Scientist: A tyrosine stands on a strand of our target, near the helices that make up the other side of the site. The protein is a RelE/ParE family toxin from a type II toxin-antitoxin system in Acidobacteriaceae, and the binder is a nanobody, numbered sequentially along its chain.

Target: MPLQVEYHKSAEKYLEKLDQPLQNRIKKKIEEIAAEPDNPRLSLPLAATTKRGSRVGKYRILLLVKEPLLYVVEVDSRGQIYRTL

Starting nanobody: EVQLVESGGGLVEAGGSLRLSCVASGLTSSIRAMAWFRQVPGQEREFVSHISVKLGFTYYADSVKGRFTISRDNAKNAMYLQMNELKPDDTAVYYCAARRAYGWPNRSPEKYDFWGQGTQVTVSS

Predicted structure:
Amino acid sequence: MPLQVEYHKSAEKYLEKLDQPLQNRIKKKIEEIAAEPDNPRLSLPLAATTKRGSRVGKYRILLLVKEPLLYVVEVDSRGQIYRTL
Amino acid sequence: EVQLVESGGGLVEAGGSLRLSCVASGLTSSIRAMAWFRQVPGQEREFVSHISVKLGFTYYADSVKGRFTISRDNAKNAMYLQMNELKPDDTAVYYCAARRAYGWPNRSPEKYDFWGQGTQVTVSS
């Protein structure tokens, strides 16, 4: 059974800044993870925490599974300044 | 203060269509999301659909997915629910709801700050 997805305020605020195609790619990835929360091709457990991580391009997605919910805790992109200038 | 007014309910035969509207007034700039819930007497309110105001992301309960479409007109502060292929099981009072807080989709009625009065939808065989 797919997990129900909820977005933390910081993730929602960050997503509002992105263009719409990228918003939709990230949303699609999160929905895939909610359907298969243990699939390592979609997300991986992070060391020293109960959270999981995933990526869409340069963007990182921080996730927390608390059945029956999947919380999207944070979305960001970091460390690419030199390449984008 | 936000006020929500639903309209568009009525009696329709099974297989028919209805379009619900919800108009928001007052301090509407604080609204982050809007949703439709429905309620049959003696039961708790059931989540139907959700739309985020800025992102336009939509979510649907499994029971209505593919038949119902939620949309929003930002200029009018209005939300719509296009209901197609209606079934007797869709008979209920439909409520418009809105929330100020970030964090969506939220299917729990207690997370919504503002509610309309409801509009009756009755689907006959």

How do they meet?

Colleague: Every structure and outcome here is a computed prediction, unconfirmed by experiment. That tyrosine is target Y7, and W104 in the binder's CDR3 rests against it, with a hydrogen bond between their backbones. Binder G103 bonds to target E12, while Y102 lies along the helix carrying K9, E12, K13 and E16. From CDR2, K54, L55 and F57 cover target L15, E16, Q23 and K27. Each variant is built on the best design so far, the incumbent, and compared with it.

Scientist: What does P105G do in CDR3?

Colleague: It scores above the starting design and becomes the incumbent. The proline only grazes target E6 and Y7, whereas the glycine makes a backbone hydrogen bond to E6. Glycine frees the loop and has the amide hydrogen that proline lacks, and either could help it settle against the strand.

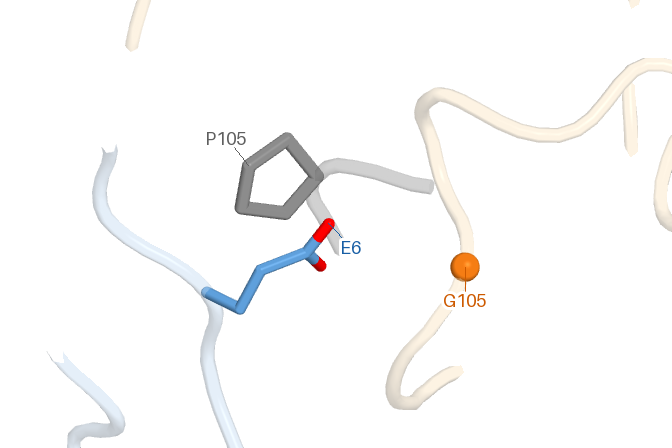
P105G near target E6, with the old binder laid onto the new pose, the old side chain gray, the new one orange and target residues blue. Here and below, any dashes link polar atoms that lie close in one sampled model; only those that persist from model to model count as bonds in the text.

Scientist: And F57W, in CDR2?

Colleague: That ranks higher, so it is carried forward. In the incumbent, the phenylalanine lies against target Y7, Q23 and K27. Tryptophan keeps those neighbours and also reaches L15. Its larger ring system probably fills the space between strand and helices more completely, covering more nonpolar surface.

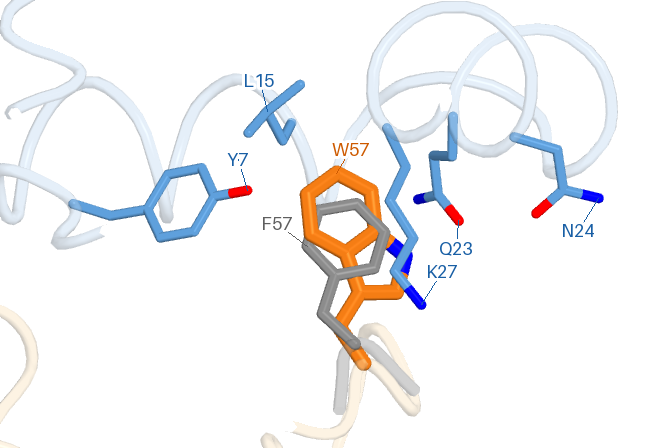
F57W with target Y7, L15, Q23, N24 and K27.

Scientist: How does W104F fare in CDR3?

Colleague: It ranks about level, and the incumbent keeps W104. Both rings sit against target E6, Y7, H8 and Y71, and the phenylalanine variant shows the backbone pairing with Y7. A smaller aromatic seems sufficient for this patch.

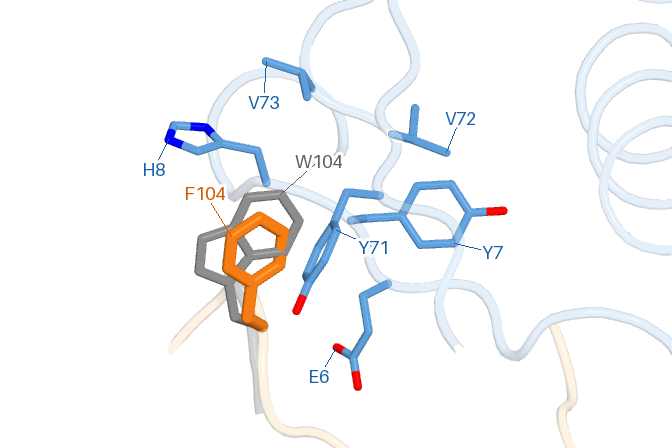
W104F with target E6, Y7, H8, Y71, V72 and V73.

Scientist: What about Y102F, in the same loop?

Colleague: The variant scores below the incumbent. Phenylalanine still lies along target K9, E12, K13 and E16, but the tyrosine's hydrogen bond to E16 is gone. Since only a hydroxyl separates the two residues, this charged helix face appears to reward a polar tip.

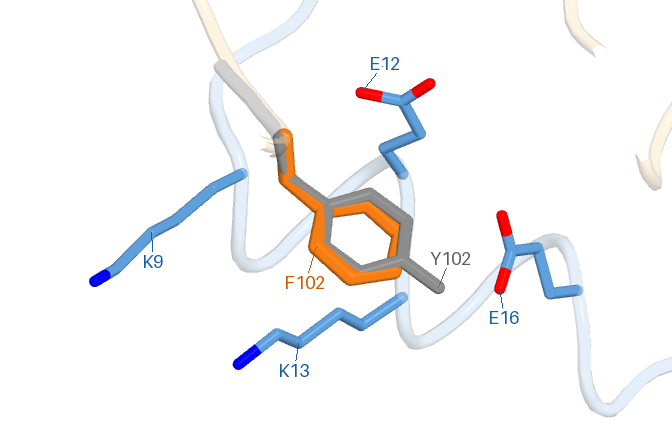
Y102F with target K9, E12, K13 and E16.

Scientist: And its neighbour, with G103A?

Colleague: It ranks lower. In this incumbent the glycine only brushes target Y7, H8, K9 and E12, and alanine brushes just Y7 and K9. Binder N106 gains contact and a backbone bond with E6, but Y59 loses its hold on target V5 and Y7, and framework D62 leaves M1. The added methyl may shift how the whole binder sits.

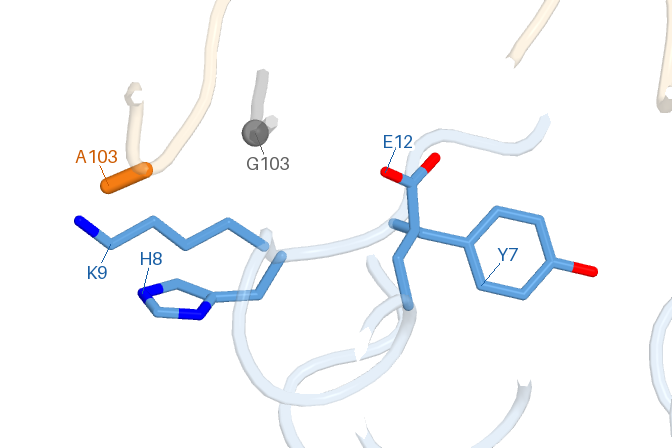
G103A with target Y7, H8, K9 and E12.

Scientist: What happens with Y102R and N106I together in CDR3?

Colleague: The pair scores above the incumbent, and both edits are kept. Arginine covers the same stretch of helix as tyrosine and replaces the hydrogen bond to target E16 with a salt bridge, though it sits near the like charge of K13. Isoleucine rests against target E6, which asparagine hardly reaches. Binder R107 also gains a salt bridge to E6 and a hydrogen bond to the V5 backbone. Both ends of this loop segment look better anchored, but the credit can't be divided between the edits.

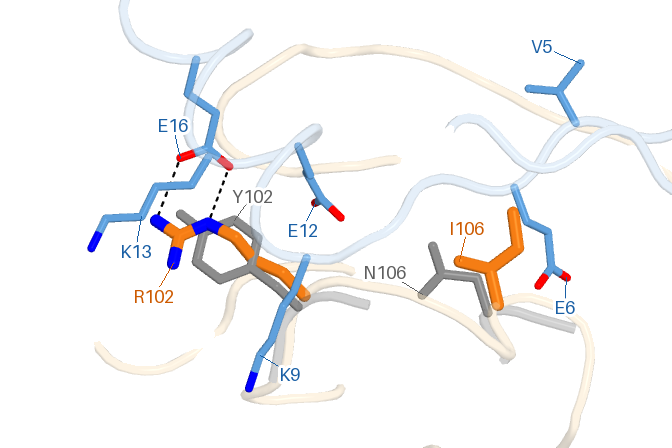
Y102R and N106I with target V5, E6, K9, E12, K13 and E16.

Scientist: Where does R102P land?

Colleague: Below the incumbent. Proline touches target K9 and E12 but no longer reaches K13 or E16, so the arginine's salt bridge goes. Binder R32 pairs with E16 instead, and Y59 loses its hydrogen bond to Y7. The lost reach is a plausible cause, though proline also constrains the backbone.

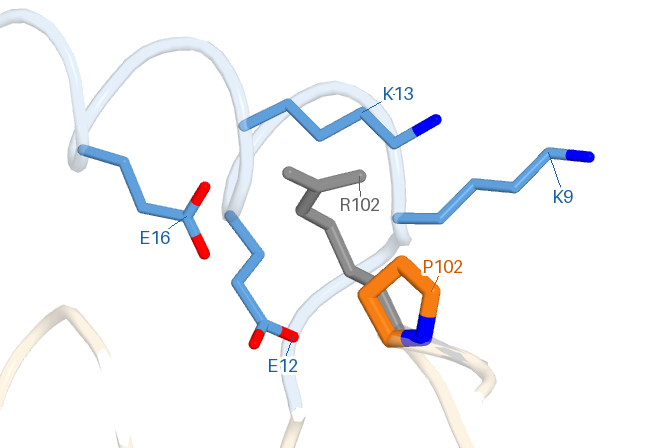
R102P with target K9, E12, K13 and E16.

Scientist: Back in CDR2, what does Y59F do?

Colleague: The ranking is essentially unchanged, and Y59 stays. The tyrosine both touches target Y7 and hydrogen bonds to it. Phenylalanine gives up the bond but lies against V5 as well as Y7. Either the hydroxyl contributes little or the extra nonpolar contact makes up for it.

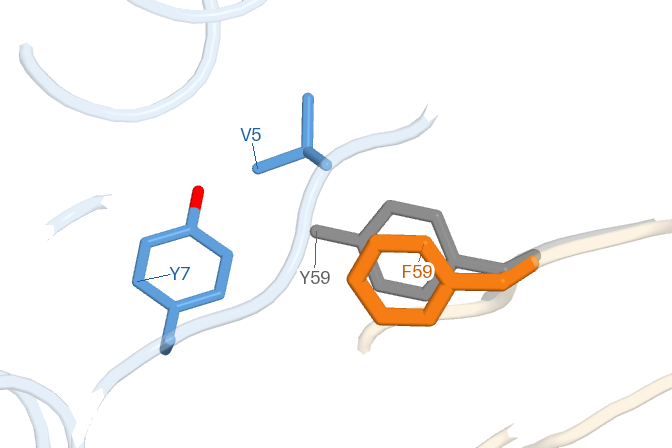
Y59F with target V5 and Y7.

Scientist: What about W104K in CDR3?

Colleague: It scores far below the incumbent. The tryptophan lies across target E6, Y7, H8 and Y71 and pairs with the Y7 backbone. With lysine, the prediction finds no reliable placement for the binder, so there are no new contacts to interpret. Since phenylalanine is tolerated, I infer that the patch needs a broad ring, which a flexible, charged chain can't supply.

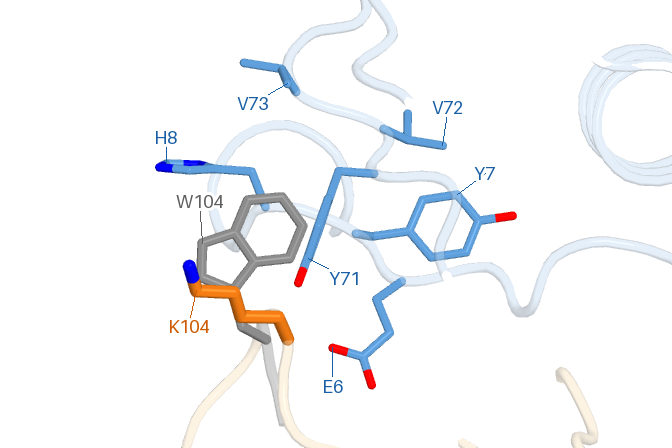
W104K laid onto the earlier design's pose, with target E6, Y7, H8, Y71, V72 and V73.

Scientist: And L55A in CDR2?

Colleague: That variant ranks much lower. Leucine nestles against target L15, E16 and Q23, while alanine makes only glancing contact with Q20 and Q23. The bond from binder Y59 to Y7 goes too. Shortening the side chain likely leaves a gap over L15, a hydrophobic spot among polar helix residues.

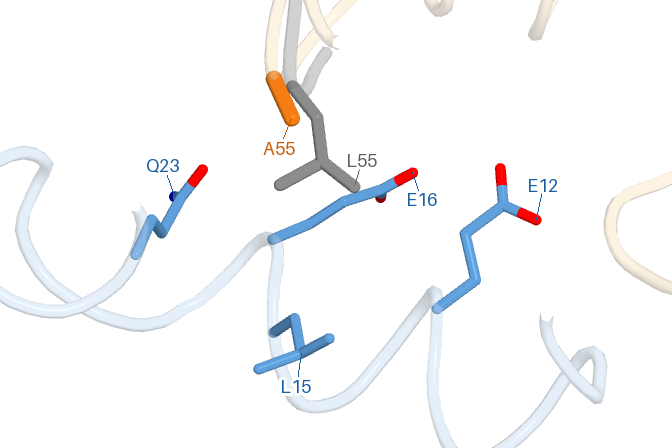
L55A with target E12, L15, E16 and Q23.

Scientist: How does G103A do now that the incumbent has R102 and I106?

Colleague: Here it scores far below. This incumbent's glycine makes a backbone hydrogen bond to target E12, which alanine loses, merely skimming Y7, H8 and K9. Binder R102 comes away from K13, and Y59 loses its bond to Y7. New links from binder R32 to E16 and R107 to Q4 don't make up for it. The loop may need glycine's small size or backbone freedom to approach the helix.

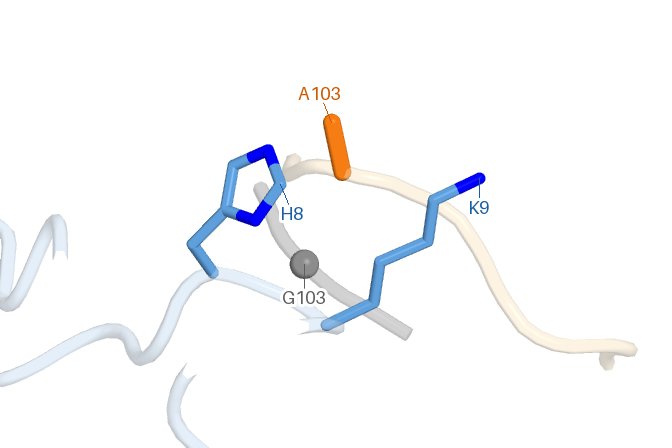
G103A with target H8 and K9, the old binder laid onto the new pose.

Scientist: What comes of W57R in CDR2?

Colleague: It ranks far lower. Arginine keeps contact with target Y7 and forms a salt bridge with E31, but abandons L15, Q23 and K27. Binder L55 picks up Y7, E12 and a backbone bond to K27, while W104 and Y59 lose their bonds to Y7 and D62 leaves M1. The interface appears to rearrange without the ring, and the new charge pair doesn't compensate.

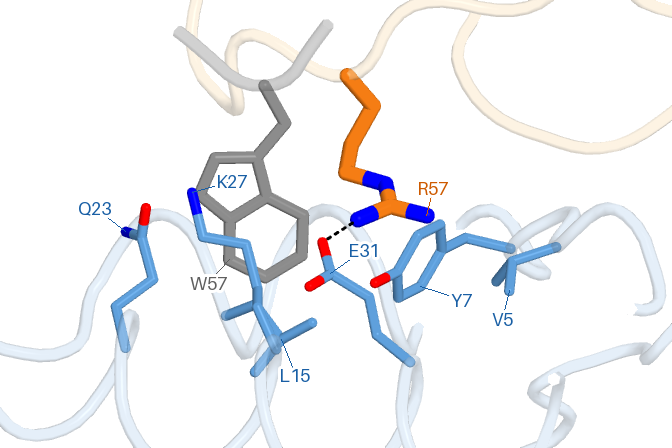
W57R with target V5, Y7, L15, Q23, K27 and E31.

Scientist: And G103E in CDR3?

Colleague: The variant falls far below the incumbent. Glutamate finds no stable partner on the target, and the backbone bond to E12 disappears. As with alanine, binder R102 leaves K13, Y59 loses its bond to Y7, and R32 pairs with E16. Repulsion from E12 could contribute, but uncharged alanine also does badly, so crowding or backbone strain is the more general explanation.

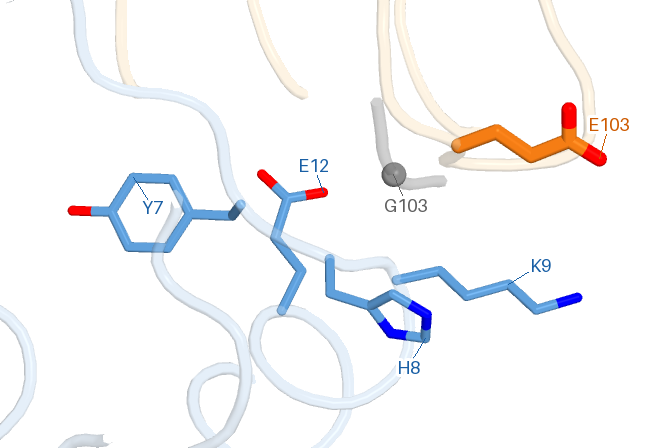
G103E with target Y7, H8, K9 and E12.

Scientist: Further along that loop, does I106L make a difference?

Colleague: Yes, it ranks lower. Leucine scarcely touches target E6, where isoleucine sits firmly, and binder R107 loses both its salt bridge to E6 and its bond to the V5 backbone. The two side chains are the same size, so shape is the likely issue. Isoleucine branches closer to the backbone, which may hold the loop so that R107 faces the strand.

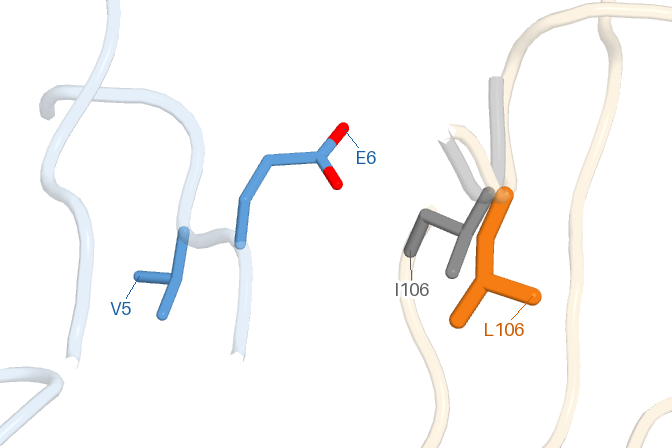
I106L with target V5 and E6.

Scientist: How about W57N in CDR2?

Colleague: It scores well below the incumbent, a large drop. Asparagine touches target K27 and hydrogen bonds to it, but leaves Y7, L15 and Q23. Binder L55 gains a backbone bond to K27 and R107 a bond to Q4, while Y59 loses its bond to Y7. As with arginine, added polar links seem a poor trade for a ring spanning strand and helices.

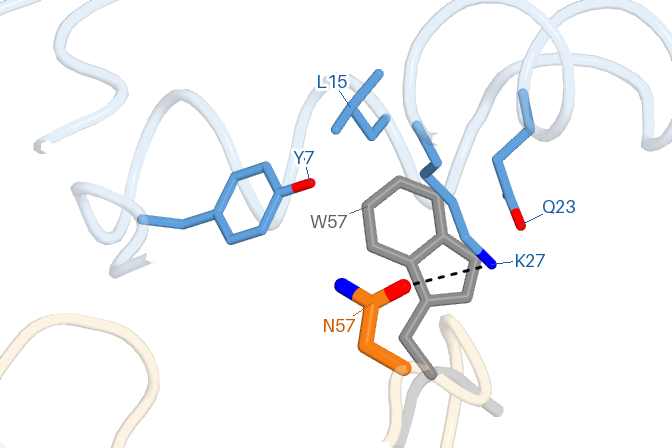
W57N with target Y7, L15, Q23 and K27.

Scientist: What do R102Q and G103N do together in CDR3?

Colleague: Together they rank much lower. Glutamine only skims target K9, giving up the salt bridge to E16. Asparagine contacts and hydrogen bonds to H8, in place of glycine's bond to E12. Along the strand, binder W104 and Y59 lose their bonds to Y7, and R107 its bond to V5. New links form from binder R32 to E16, I106 to E6 and R107 to Q4, which suggests a displaced loop. Losing glycine fits the other results at 103, but neither edit is isolated here.

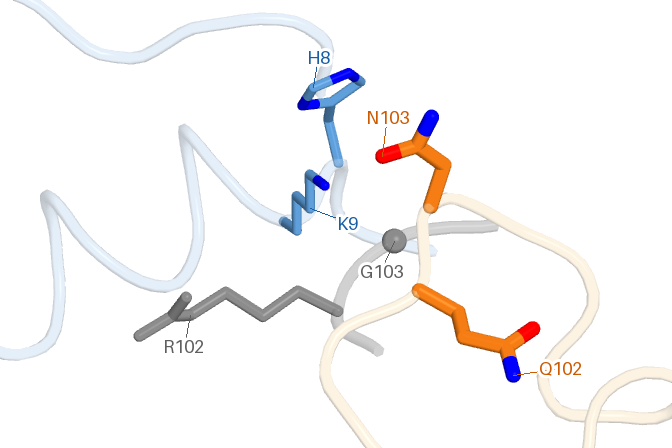
R102Q and G103N with target H8 and K9, the old binder laid onto the new pose.

Scientist: And R102S alone?

Colleague: That scores below the incumbent. Serine touches only target K9, leaving E12, K13 and E16. Binder R32 again pairs with E16, and Y59 loses its bond to Y7. Polarity alone seems insufficient at 102, where the side chain probably also needs the length to reach E16.

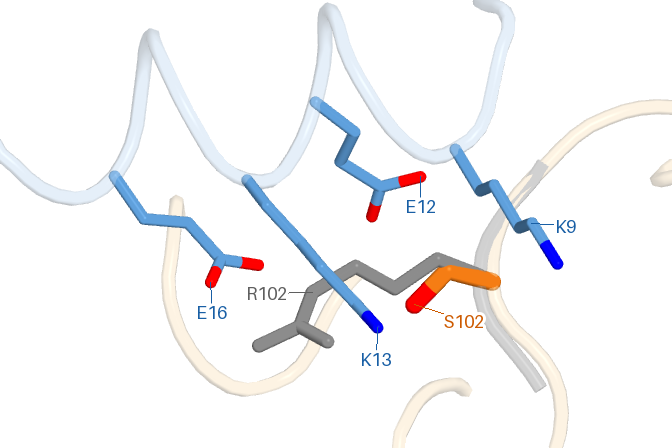
R102S with target K9, E12, K13 and E16.

Scientist: Which design comes out best overall?

Colleague: The one carrying P105G, F57W, Y102R and N106I. It ranks far higher than the start, and its predicted interface is confident.

Final nanobody: EVQLVESGGGLVEAGGSLRLSCVASGLTSSIRAMAWFRQVPGQEREFVSHISVKLGWTYYADSVKGRFTISRDNAKNAMYLQMNELKPDDTAVYYCAARRARGWGIRSPEKYDFWGQGTQVTVSS

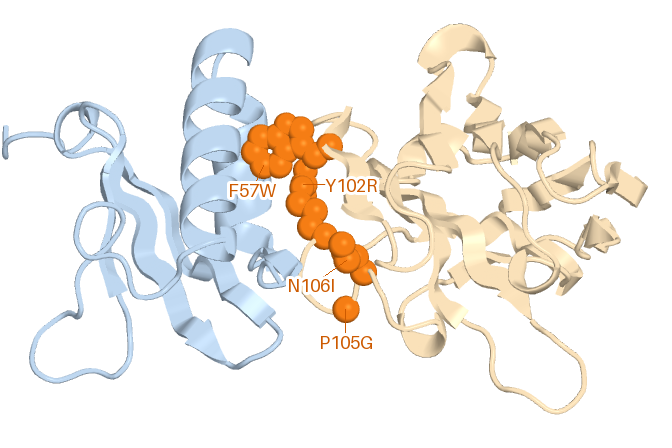
The whole final complex, with the target pale blue, the binder pale orange and side chains that differ from the start as orange spheres.

Scientist: So what does this target want from a binder?

Colleague: The predictions favor aromatic cover around target Y7. That means tryptophan at binder 57, reaching across to L15, and tryptophan or phenylalanine at 104, against H8 and Y71. Leucine at 55 adds hydrophobic bulk over L15, and 59 accepts tyrosine or phenylalanine.

On the charged helix, they favor a long side chain at 102 that can bond to target E16, beside a glycine at 103 whose backbone can approach E12. Along the strand, they favor glycine at 105 and isoleucine at 106, with R107 engaging target V5 and E6.

They weigh against replacing glycine 103, shortening 55 or 102, using leucine at 106, and trading the rings at 57 or 104 for polar or charged chains. In these models, a new hydrogen bond or salt bridge doesn't repay the loss of close fit around Y7 and L15.